Mutating a minibinder against a CENP-V/GFA domain-containing protein

An isoleucine on one of the target's strands, set between two aspartates, offered a nonpolar foothold in a largely charged site. The target was a CENP-V/GFA domain-containing protein, possibly a single domain of it, and the binder was a 63-residue, three-helix miniprotein. Every structure and outcome here came from computational prediction, and none was measured in an experiment.

Target sequence: MSVDSASYGGDAEIVIHNGKCHCGLVQIAFEAPPDLIFDECNCSICYKLGLIGVDIPASRLIKFEGKEYLKEYTFNKKIAKHWFCDRCGASPLHVPRSNPNGYSIHLRCLDKSTLRSYKIVPFDGENWESTISREKAARDEALQRISNQQ

Starting binder sequence: QEEEELTEEEKKDMKMLKRMLSSGQYSATKVIIYLFRMEEQGTKFSKKFLEEFFSLAKALLSQ

Structure prediction before any mutation:
Amino acid sequence: MSVDSASYGGDAEIVIHNGKCHCGLVQIAFEAPPDLIFDECNCSICYKLGLIGVDIPASRLIKFEGKEYLKEYTFNKKIAKHWFCDRCGASPLHVPRSNPNGYSIHLRCLDKSTLRSYKIVPFDGENWESTISREKAARDEALQRISNQQ
Amino acid sequence: QEEEELTEEEKKDMKMLKRMLSSGQYSATKVIIYLFRMEEQGTKFSKKFLEEFFSLAKALLSQ
């Protein structure tokens, strides 16, 4: 959601970030600012994978080599698609439920030399619906505060 | 601007947020969600920090 419809502003600082699986068969590159906020989701699959990711629009993934080496795991409504290299097992990216028309890029497969700054923020994905509701309520309250100072 | 009232971590966070907002990468509403998540994680933002953030967000939303 947060980045699946996002476009970077015309004067935004954009760099090319690179990532790969351990054996190098799967390689990715994407355009994004050098300052990123990653989510560490606690839902069952993300926790088991040690997944820490950032969502990007599909148009920002400018290199995606080695797709033929990815095995895919889906479950439930098959919206999220989890991929791993069939040679080494590492997972550079997946298609998340939150951004099904784009990708989530995994921090632990990135070359961090292009990250000027980053934060890892927990996301309570195990309780997805209530988490999204609380976050929407917090956002709405904050926007009302901004409006009401007139 | 009395930057001496912010902790060094708060100064770093404010600088990062200002870059994100001015670049257009994140909307003010998306940054609000990240601040909420940080507070749920246990981060306590000072009154000064929050005032500076909301002043910035108001200015951007007024454009």
């Amino acid at each position: 959601m947060s980045v699946d419809s996002a476009s970077y502003g015309g004067d935004a600082e954009i760099v090319i970030h690179n990532g790969k699986c351990h054996c190098g068969l799967v390689q990715i590159a994407f355009e994004a600012p050098p300052d990123l906020i990653f989510d560490e989701c606690n839902c069952s699959i993300c926790y088991k994978l040690g997944l820490i990711g950032v969502d990007i629009p599909a148009s920002r993934l400018i290199k995606f080599e080695g797709k033929e080496y990815l095995k895919e795991y889906t479950f439930n409504k098959k919206i999220a698609k989890h991929w791993f290299c069939d040679r080494c097992g590492a997972s550079p990216l997946h298609v998340p439920r939150s951004n099904p028309n784009g990708y989530s890029i995994h921090l632990r497969c990135l070359d961090k030399s292009t990250l000027r700054s980053y934060k890892i923020v927990p996301f309570d994905g195990e309780n997805w619906e209530s988490t999204i509701s609380r976050e929407k309520a917090a956002r709405d309250e904050a926007l009302q505060r901004i409006s009401n100072q007139q | 601007q009395e930057e001496e009232e912010l902790t060094e971590e708060e100064k770093k966070d404010m600088k990062m947020l200002k870059r994100m907002l001015s670049s257009g990468q994140y909307s003010a509403t998306k940054v609000i969600i990240y601040l909420f998540r940080m507070e749920e994680q246990g981060t306590k933002f000072s009154k000064k920090f929050l005032e500076e953030f909301f002043s910035l967000a108001k200015a951007l939303l007024s454009q």

That isoleucine was target I37, with D35 and D39 to either side. The binder's first helix lay near target D35 and K119, its second reached from the strands to a target helix carrying R134, E135 and R139, and its third met that helix around I146. Mutated positions always refer to the binder, and each design was compared with the best so far, called the working design.

Design 1. K to Y at position 30, in the second helix, replaced a lysine with no steady target contact. The design ranked better and became the working design. Y30 only grazed target I37 and D39, while binder G24 and Q25 gained hydrogen bonds to the target backbone. The ring may have helped seat the nearby loop, though its own contacts explained little.

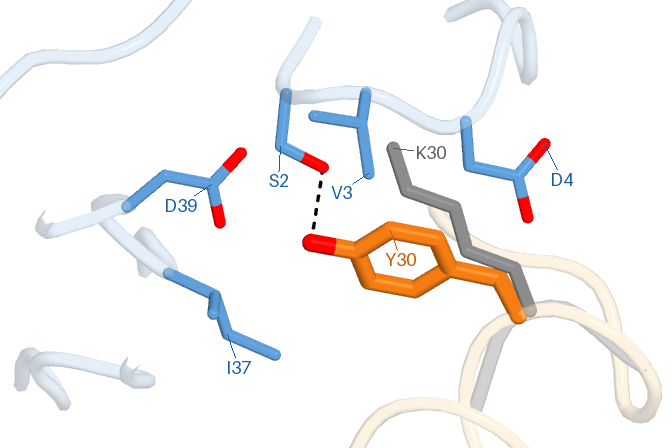
K to Y at position 30 near target I37 and D39, with the old side chain gray, the new one orange and target residues blue. Dashes in these pictures mark polar contacts in a single prediction; a bond that most other predictions lack is treated as absent in the text.

Design 2. R to K at position 19, in the first helix, was paired with F to M at position 54, in the third. R19 had formed a salt bridge with target D35 and touched R116; F54 had rested on target A142, R145 and I146. This was a far poorer predicted binder. K19 lost the salt bridge but stayed near the like-charged R116, and M54 no longer reached R145. Uncompensated repulsion or the missing ring could have been responsible.

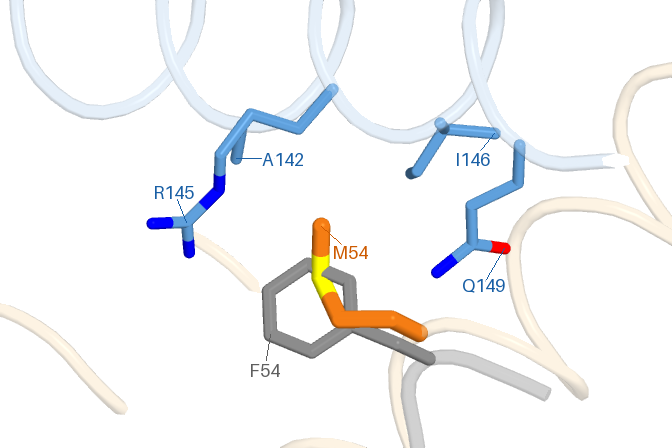
F to M at position 54, with target A142, R145, I146 and Q149.

Design 3. The third helix took K to R at position 58 and L to A at position 61. Both old residues had touched target I146, and K58 had also contacted Q149 and Q150. The design scored far below the working design, and the model could not place it reliably. Alanine may have left I146 poorly covered, but the two mutations were not separated.

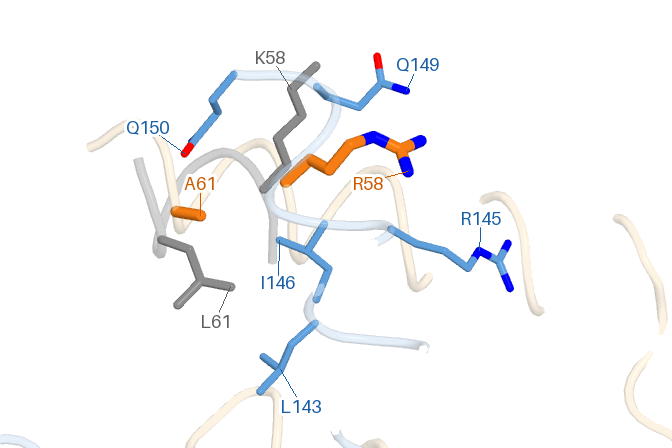
K to R at position 58 and L to A at position 61, near target I146, Q149 and Q150.

Design 4. Q to V at position 25 came with L to K at position 60. Q25, in the loop between the first two helices, had touched target P33 and hydrogen-bonded to the backbone of D35; L60 had no steady contact. The modelled interaction got stronger, and both mutations were kept. The binder shifted, bringing V25 against target I14, P33 and R60, while binder K60 made no lasting contact. A compact hydrophobic side chain plausibly suited this patch.

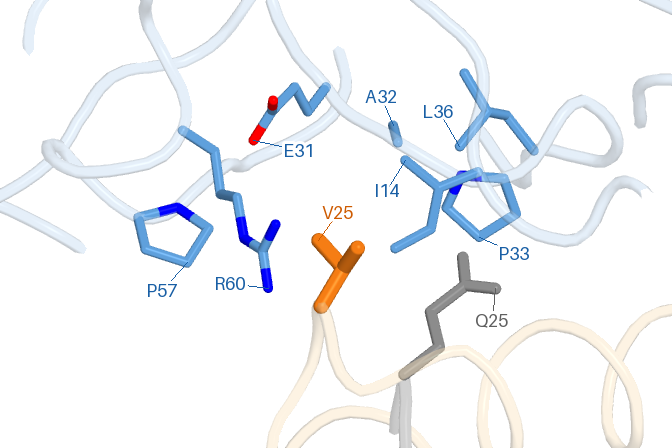
Q to V at position 25, with target I14, P33, P57 and R60.

Design 5. The sole mutation was R to M at position 37. From the second helix, this arginine had formed salt bridges with target D39 and E135 and leaned on F123. The design ranked far worse, with no dependable binding arrangement. Methionine kept a long aliphatic chain but no charge, which suggested that the positive group between the target's carboxylates was central to the interface.

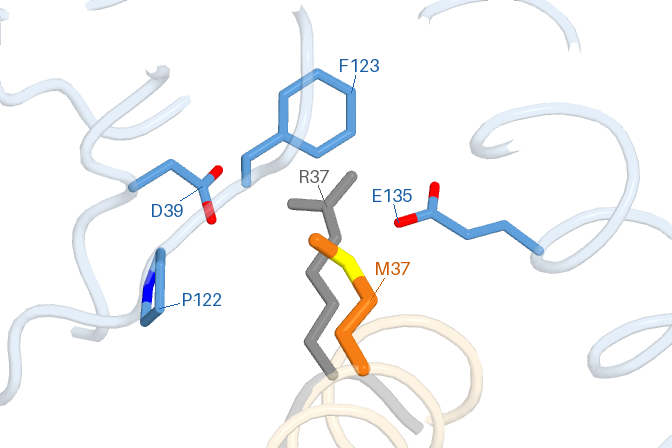
R to M at position 37, laid onto the earlier design's pose, with target D39, F123 and E135.

Design 6. V to W at position 25 was combined with A to R at position 59. V25 had sat against target I14, P33 and R60, whereas A59, in the third helix, had no steady contact. The pair was expected to reduce affinity and was dropped. W25 reached further, adding backbone hydrogen bonds with target S7 and Y8, and R59 stayed unengaged. However, the binder moved, and its Y26 lost contact with target P33 and D55. The bulky indole may have gained contacts at its neighbours' expense.

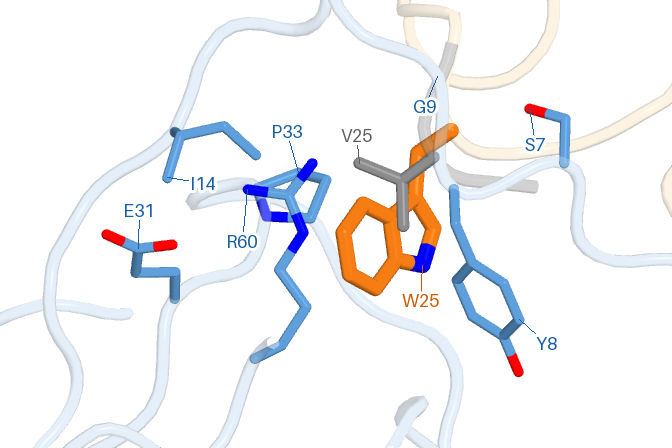
V to W at position 25, with target S7, Y8, I14, P33 and R60.

Design 7. This design carried Y to L at position 26, Y to F at position 30 and I to Y at position 32. The loop residue Y26 had touched target P33 and hydrogen-bonded to the backbone of D55; Y30 had lain against D55, and I32 against A142. It scored below the working design. L26 held no steady contact and F30 only brushed D55, although Y32 added target A138. Binder Y34 also lost its hydrogen bond to target D39. Loosening around D55 probably outweighed the added packing.

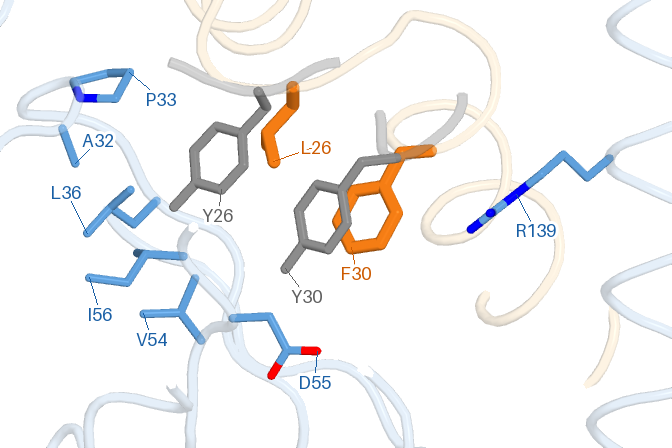
Y to L at position 26 and Y to F at position 30, near target P33, V54 and D55.

Design 8. V to Q at position 25 and Y to K at position 30 restored the starting residues. The valine had contacted target I14, P33 and R60, and the tyrosine D55. The result was a poorer predicted binder. In a shifted pose, Q25 retained only P33, K30 merely skimmed target M1 and D4, and binder Y26 lost its bond to D55. This supported the valine and tyrosine as a pair, perhaps because they positioned the loop.

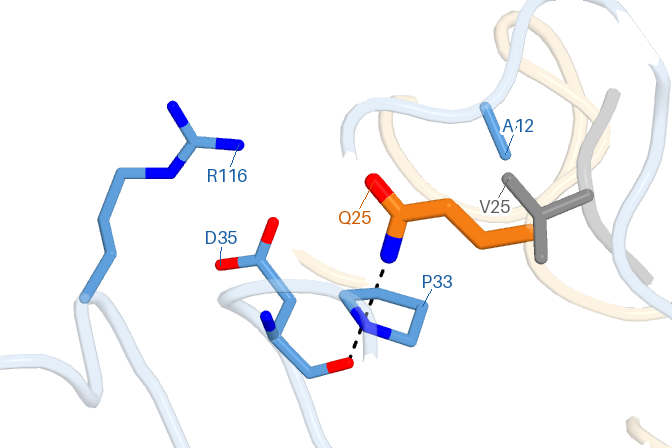
V to Q at position 25, with the old binder laid onto the new pose, near target P33 and D35.

Design 9. E to R at position 40 reversed the charge of a second-helix residue that had formed a salt bridge with target R134. The modelled interaction got weaker. R40 still lay against R134, now with like charges close together, so the likely cause was attraction turning into repulsion.

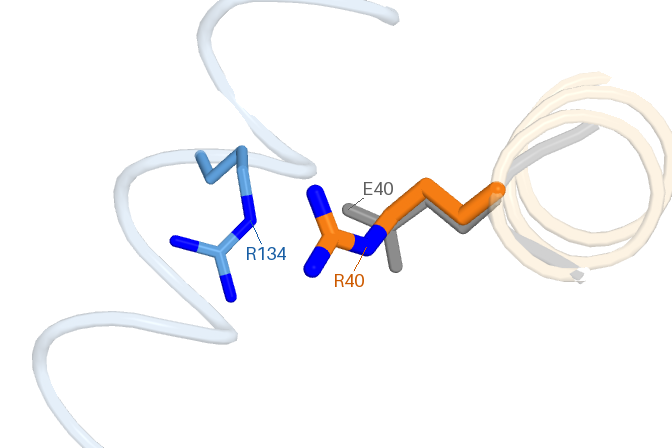
E to R at position 40, beside target R134.

Design 10. Four mutations came together: D to S at position 13, S to D at position 22, Q to R at position 41 and L to A at position 61. D13 had formed a salt bridge with target K119, S22 had no steady partner, Q41 had touched target P122, and L61 had touched I146. The design ranked far worse and yielded no trustworthy pose. No single cause could be assigned, although alanine at 61 had also featured in design 3.

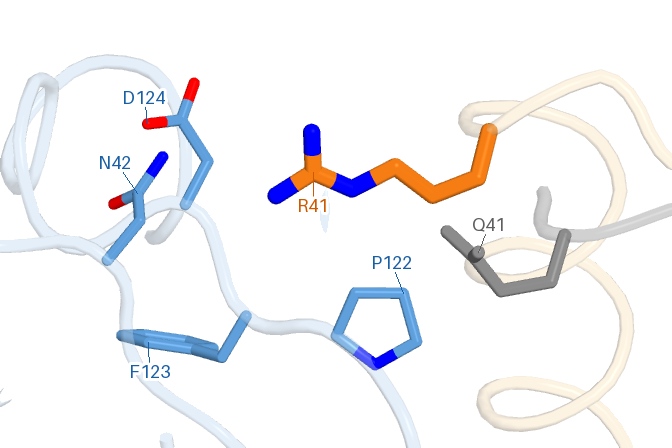
Q to R at position 41, near target P122, F123 and D124.

Design 11. The first helix took D to W at position 13 and M to D at position 16. D13 had paired with target K119, and M16 had spread across target D35, I37 and S117 to K119. A large drop in affinity was predicted, and the binder's placement became uncertain. Tryptophan could not supply the salt bridge, and aspartate would have put a negative charge by I37 and D35; either might have been costly.

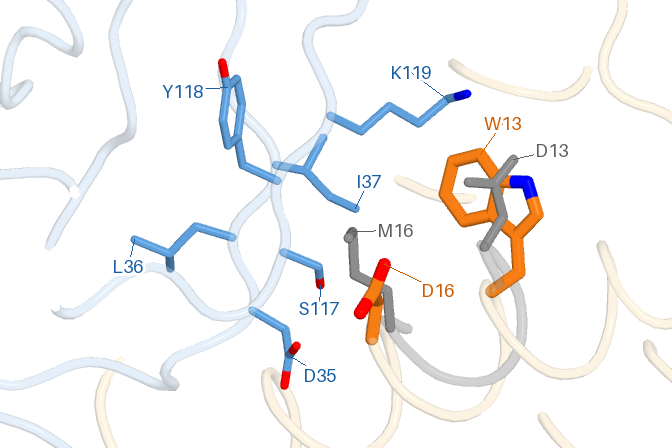
M to D at position 16 and D to W at position 13, laid onto the earlier design's pose, with target D35, I37 and K119.

Design 12. M to L at position 16 accompanied F to Y at position 54. M16 had covered target D35, I37 and S117 to K119, and F54 had covered A142, R145 and I146. This better predicted binder became the working design. L16 touched just D35, S117 and Y118, Y54 kept the same partners, and binder M20 and Y26 picked up target L36. The shorter leucine may have let nearby residues settle, but the contacts gave no clear explanation.

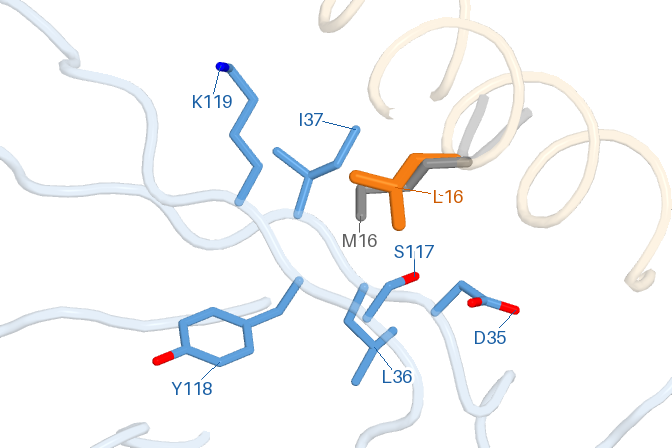
M to L at position 16, with target D35, I37, S117 and Y118.

Design 13. The mutations were E to D at position 5, K to R at position 12, M to Q at position 20 and Y back to F at position 54. E5 and K12 had no steady contacts; M20, in the first helix, had touched target L36 and I37, and Y54 had touched A142, R145 and I146. The design scored above the working design and replaced it. Q20 stayed on I37 and hydrogen-bonded to the backbone of target D35, F54 kept the ring's contacts, and D5 and R12 remained unengaged. Satisfying an exposed backbone group was a plausible benefit, though not an isolated one.

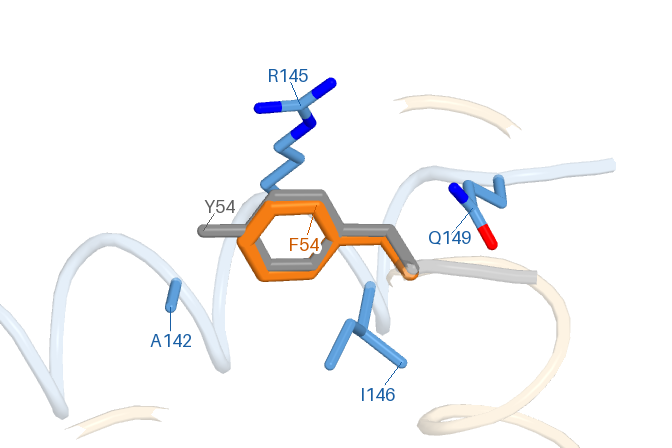
Y to F at position 54, with target A142, R145 and I146.

Design 14. Y to A at position 26 and Y to F at position 30 were joined by F to Y at position 36 and E to D at position 40. Both tyrosines had contacted target D55, F36 had lain on target R134, E135 and A138, and E40 had paired with R134. The design was a much poorer predicted binder, without a reliable pose. Losing the tyrosines echoed design 7, but an added hydroxyl at 36 or a shorter acid at 40 could also have contributed.

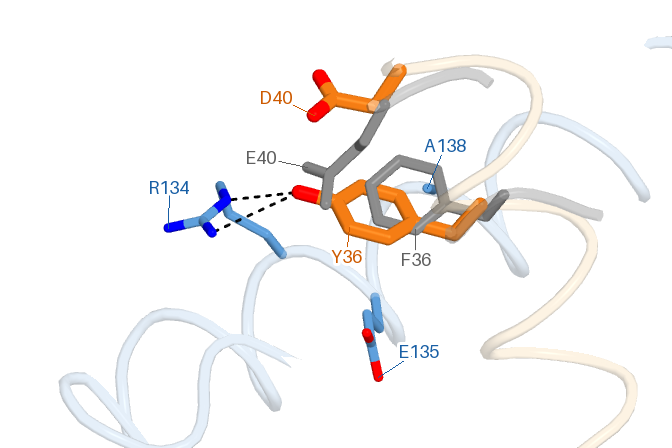
F to Y at position 36 and E to D at position 40, with target R134, E135 and A138.

Design 15. R to I at position 19 came with A to P at position 28 and T to E at position 29, both early in the second helix. R19 had formed a salt bridge with target D35 while close to R116, A28 had no steady contact, and T29 had touched target R139 and L143. The set was expected to enhance affinity and was carried forward. I19 rested on target P33 and D35, P28 stayed free, and E29 kept the threonine's partners without a salt bridge. Unlike the lysine in design 2, isoleucine removed the charge near R116, which may have repaid the lost pairing with D35. Proline and glutamate might also have favored the start of the helix.

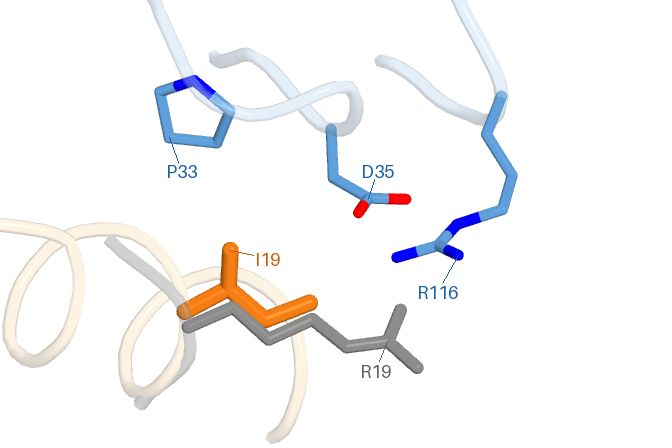
R to I at position 19, with target P33, D35 and R116.

Design 16. D to H at position 13 was paired with M to K at position 38. D13 had formed a salt bridge with target K119, and M38, in the second helix, had nestled against target I37, K119 and V121. The modelled interaction got much weaker. H13 hardly reached K119, K38 had no steady contact, and binder E9 lost its own salt bridge to K119. Removing an acid and adding a base near that lysine probably disrupted both charge pairing and hydrophobic packing.

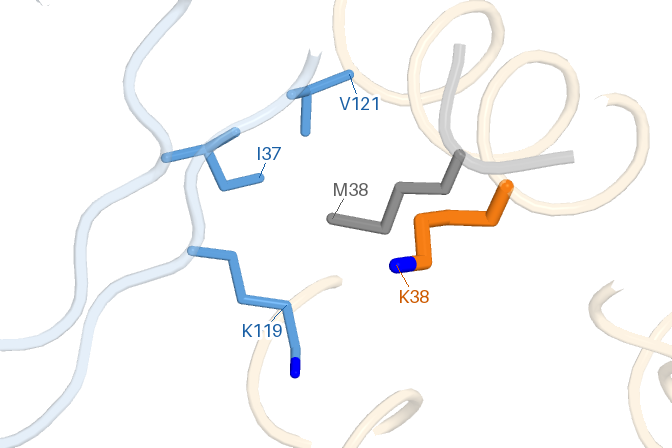
M to K at position 38, with target I37, K119 and V121.

Design 17. The first helix took E to N at position 9 and L to F at position 16. E9 had paired with target K119, and L16 had touched target D35, L36 and I37. The design ranked far worse. N9 made no steady contact, while F16 kept the leucine's partners and added K119. Binder D13 no longer packed against K119, and Y26 lost its bond to target D55. The lost charge, crowding by the ring, or both could have accounted for this.

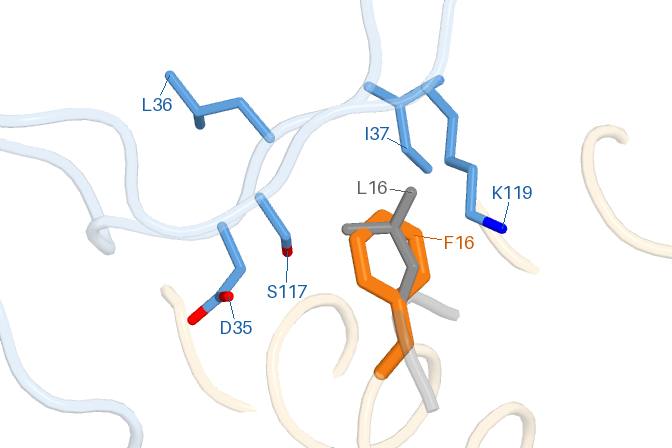
L to F at position 16, with target D35, L36, I37 and K119.

Design 15 was the best overall, ranking far better than the start, with a confidently predicted interface. It carried D5, R12, L16, I19, Q20, V25, P28, E29, Y30 and K60.

Final binder sequence: QEEEDLTEEEKRDMKLLKIQLSSGVYSPEYVIIYLFRMEEQGTKFSKKFLEEFFSLAKAKLSQ

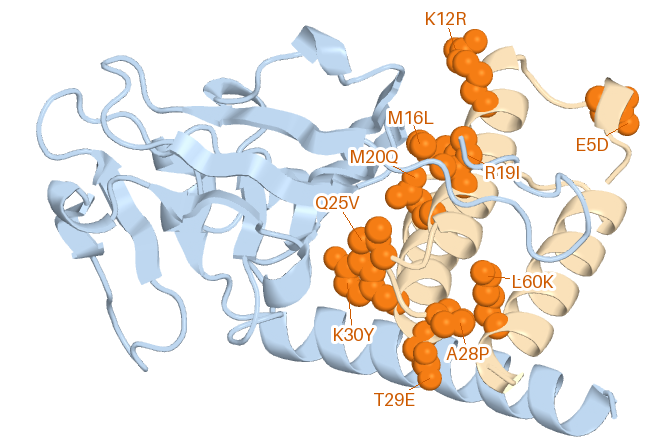
The final complex, with the target pale blue, the binder pale orange and side chains that differ from the start shown as orange spheres.

For this target, the predictions favored matched charges, most clearly binder R37 between target D39 and E135 and binder E40 opposite target R134, each tested alone. Evidence from combined mutations also favored acids at binder positions 9 and 13 facing target K119. Along the target's strands, they favored moderately sized nonpolar residues at binder positions 16, 19 and 38, with glutamine at 20 to bond to the backbone. Around the binder's loop, they favored valine at 25 and tyrosines at 26 and 30 directed toward target D55. Against target A142 and I146, the better designs kept an aromatic ring at binder position 54 and leucine at 61. The predictions disfavored removing or reversing those paired charges, as well as designs with a charge at 16 or 38, a bulky ring at 16 or 25, or alanine at 61, even where the new side chain touched more of the target.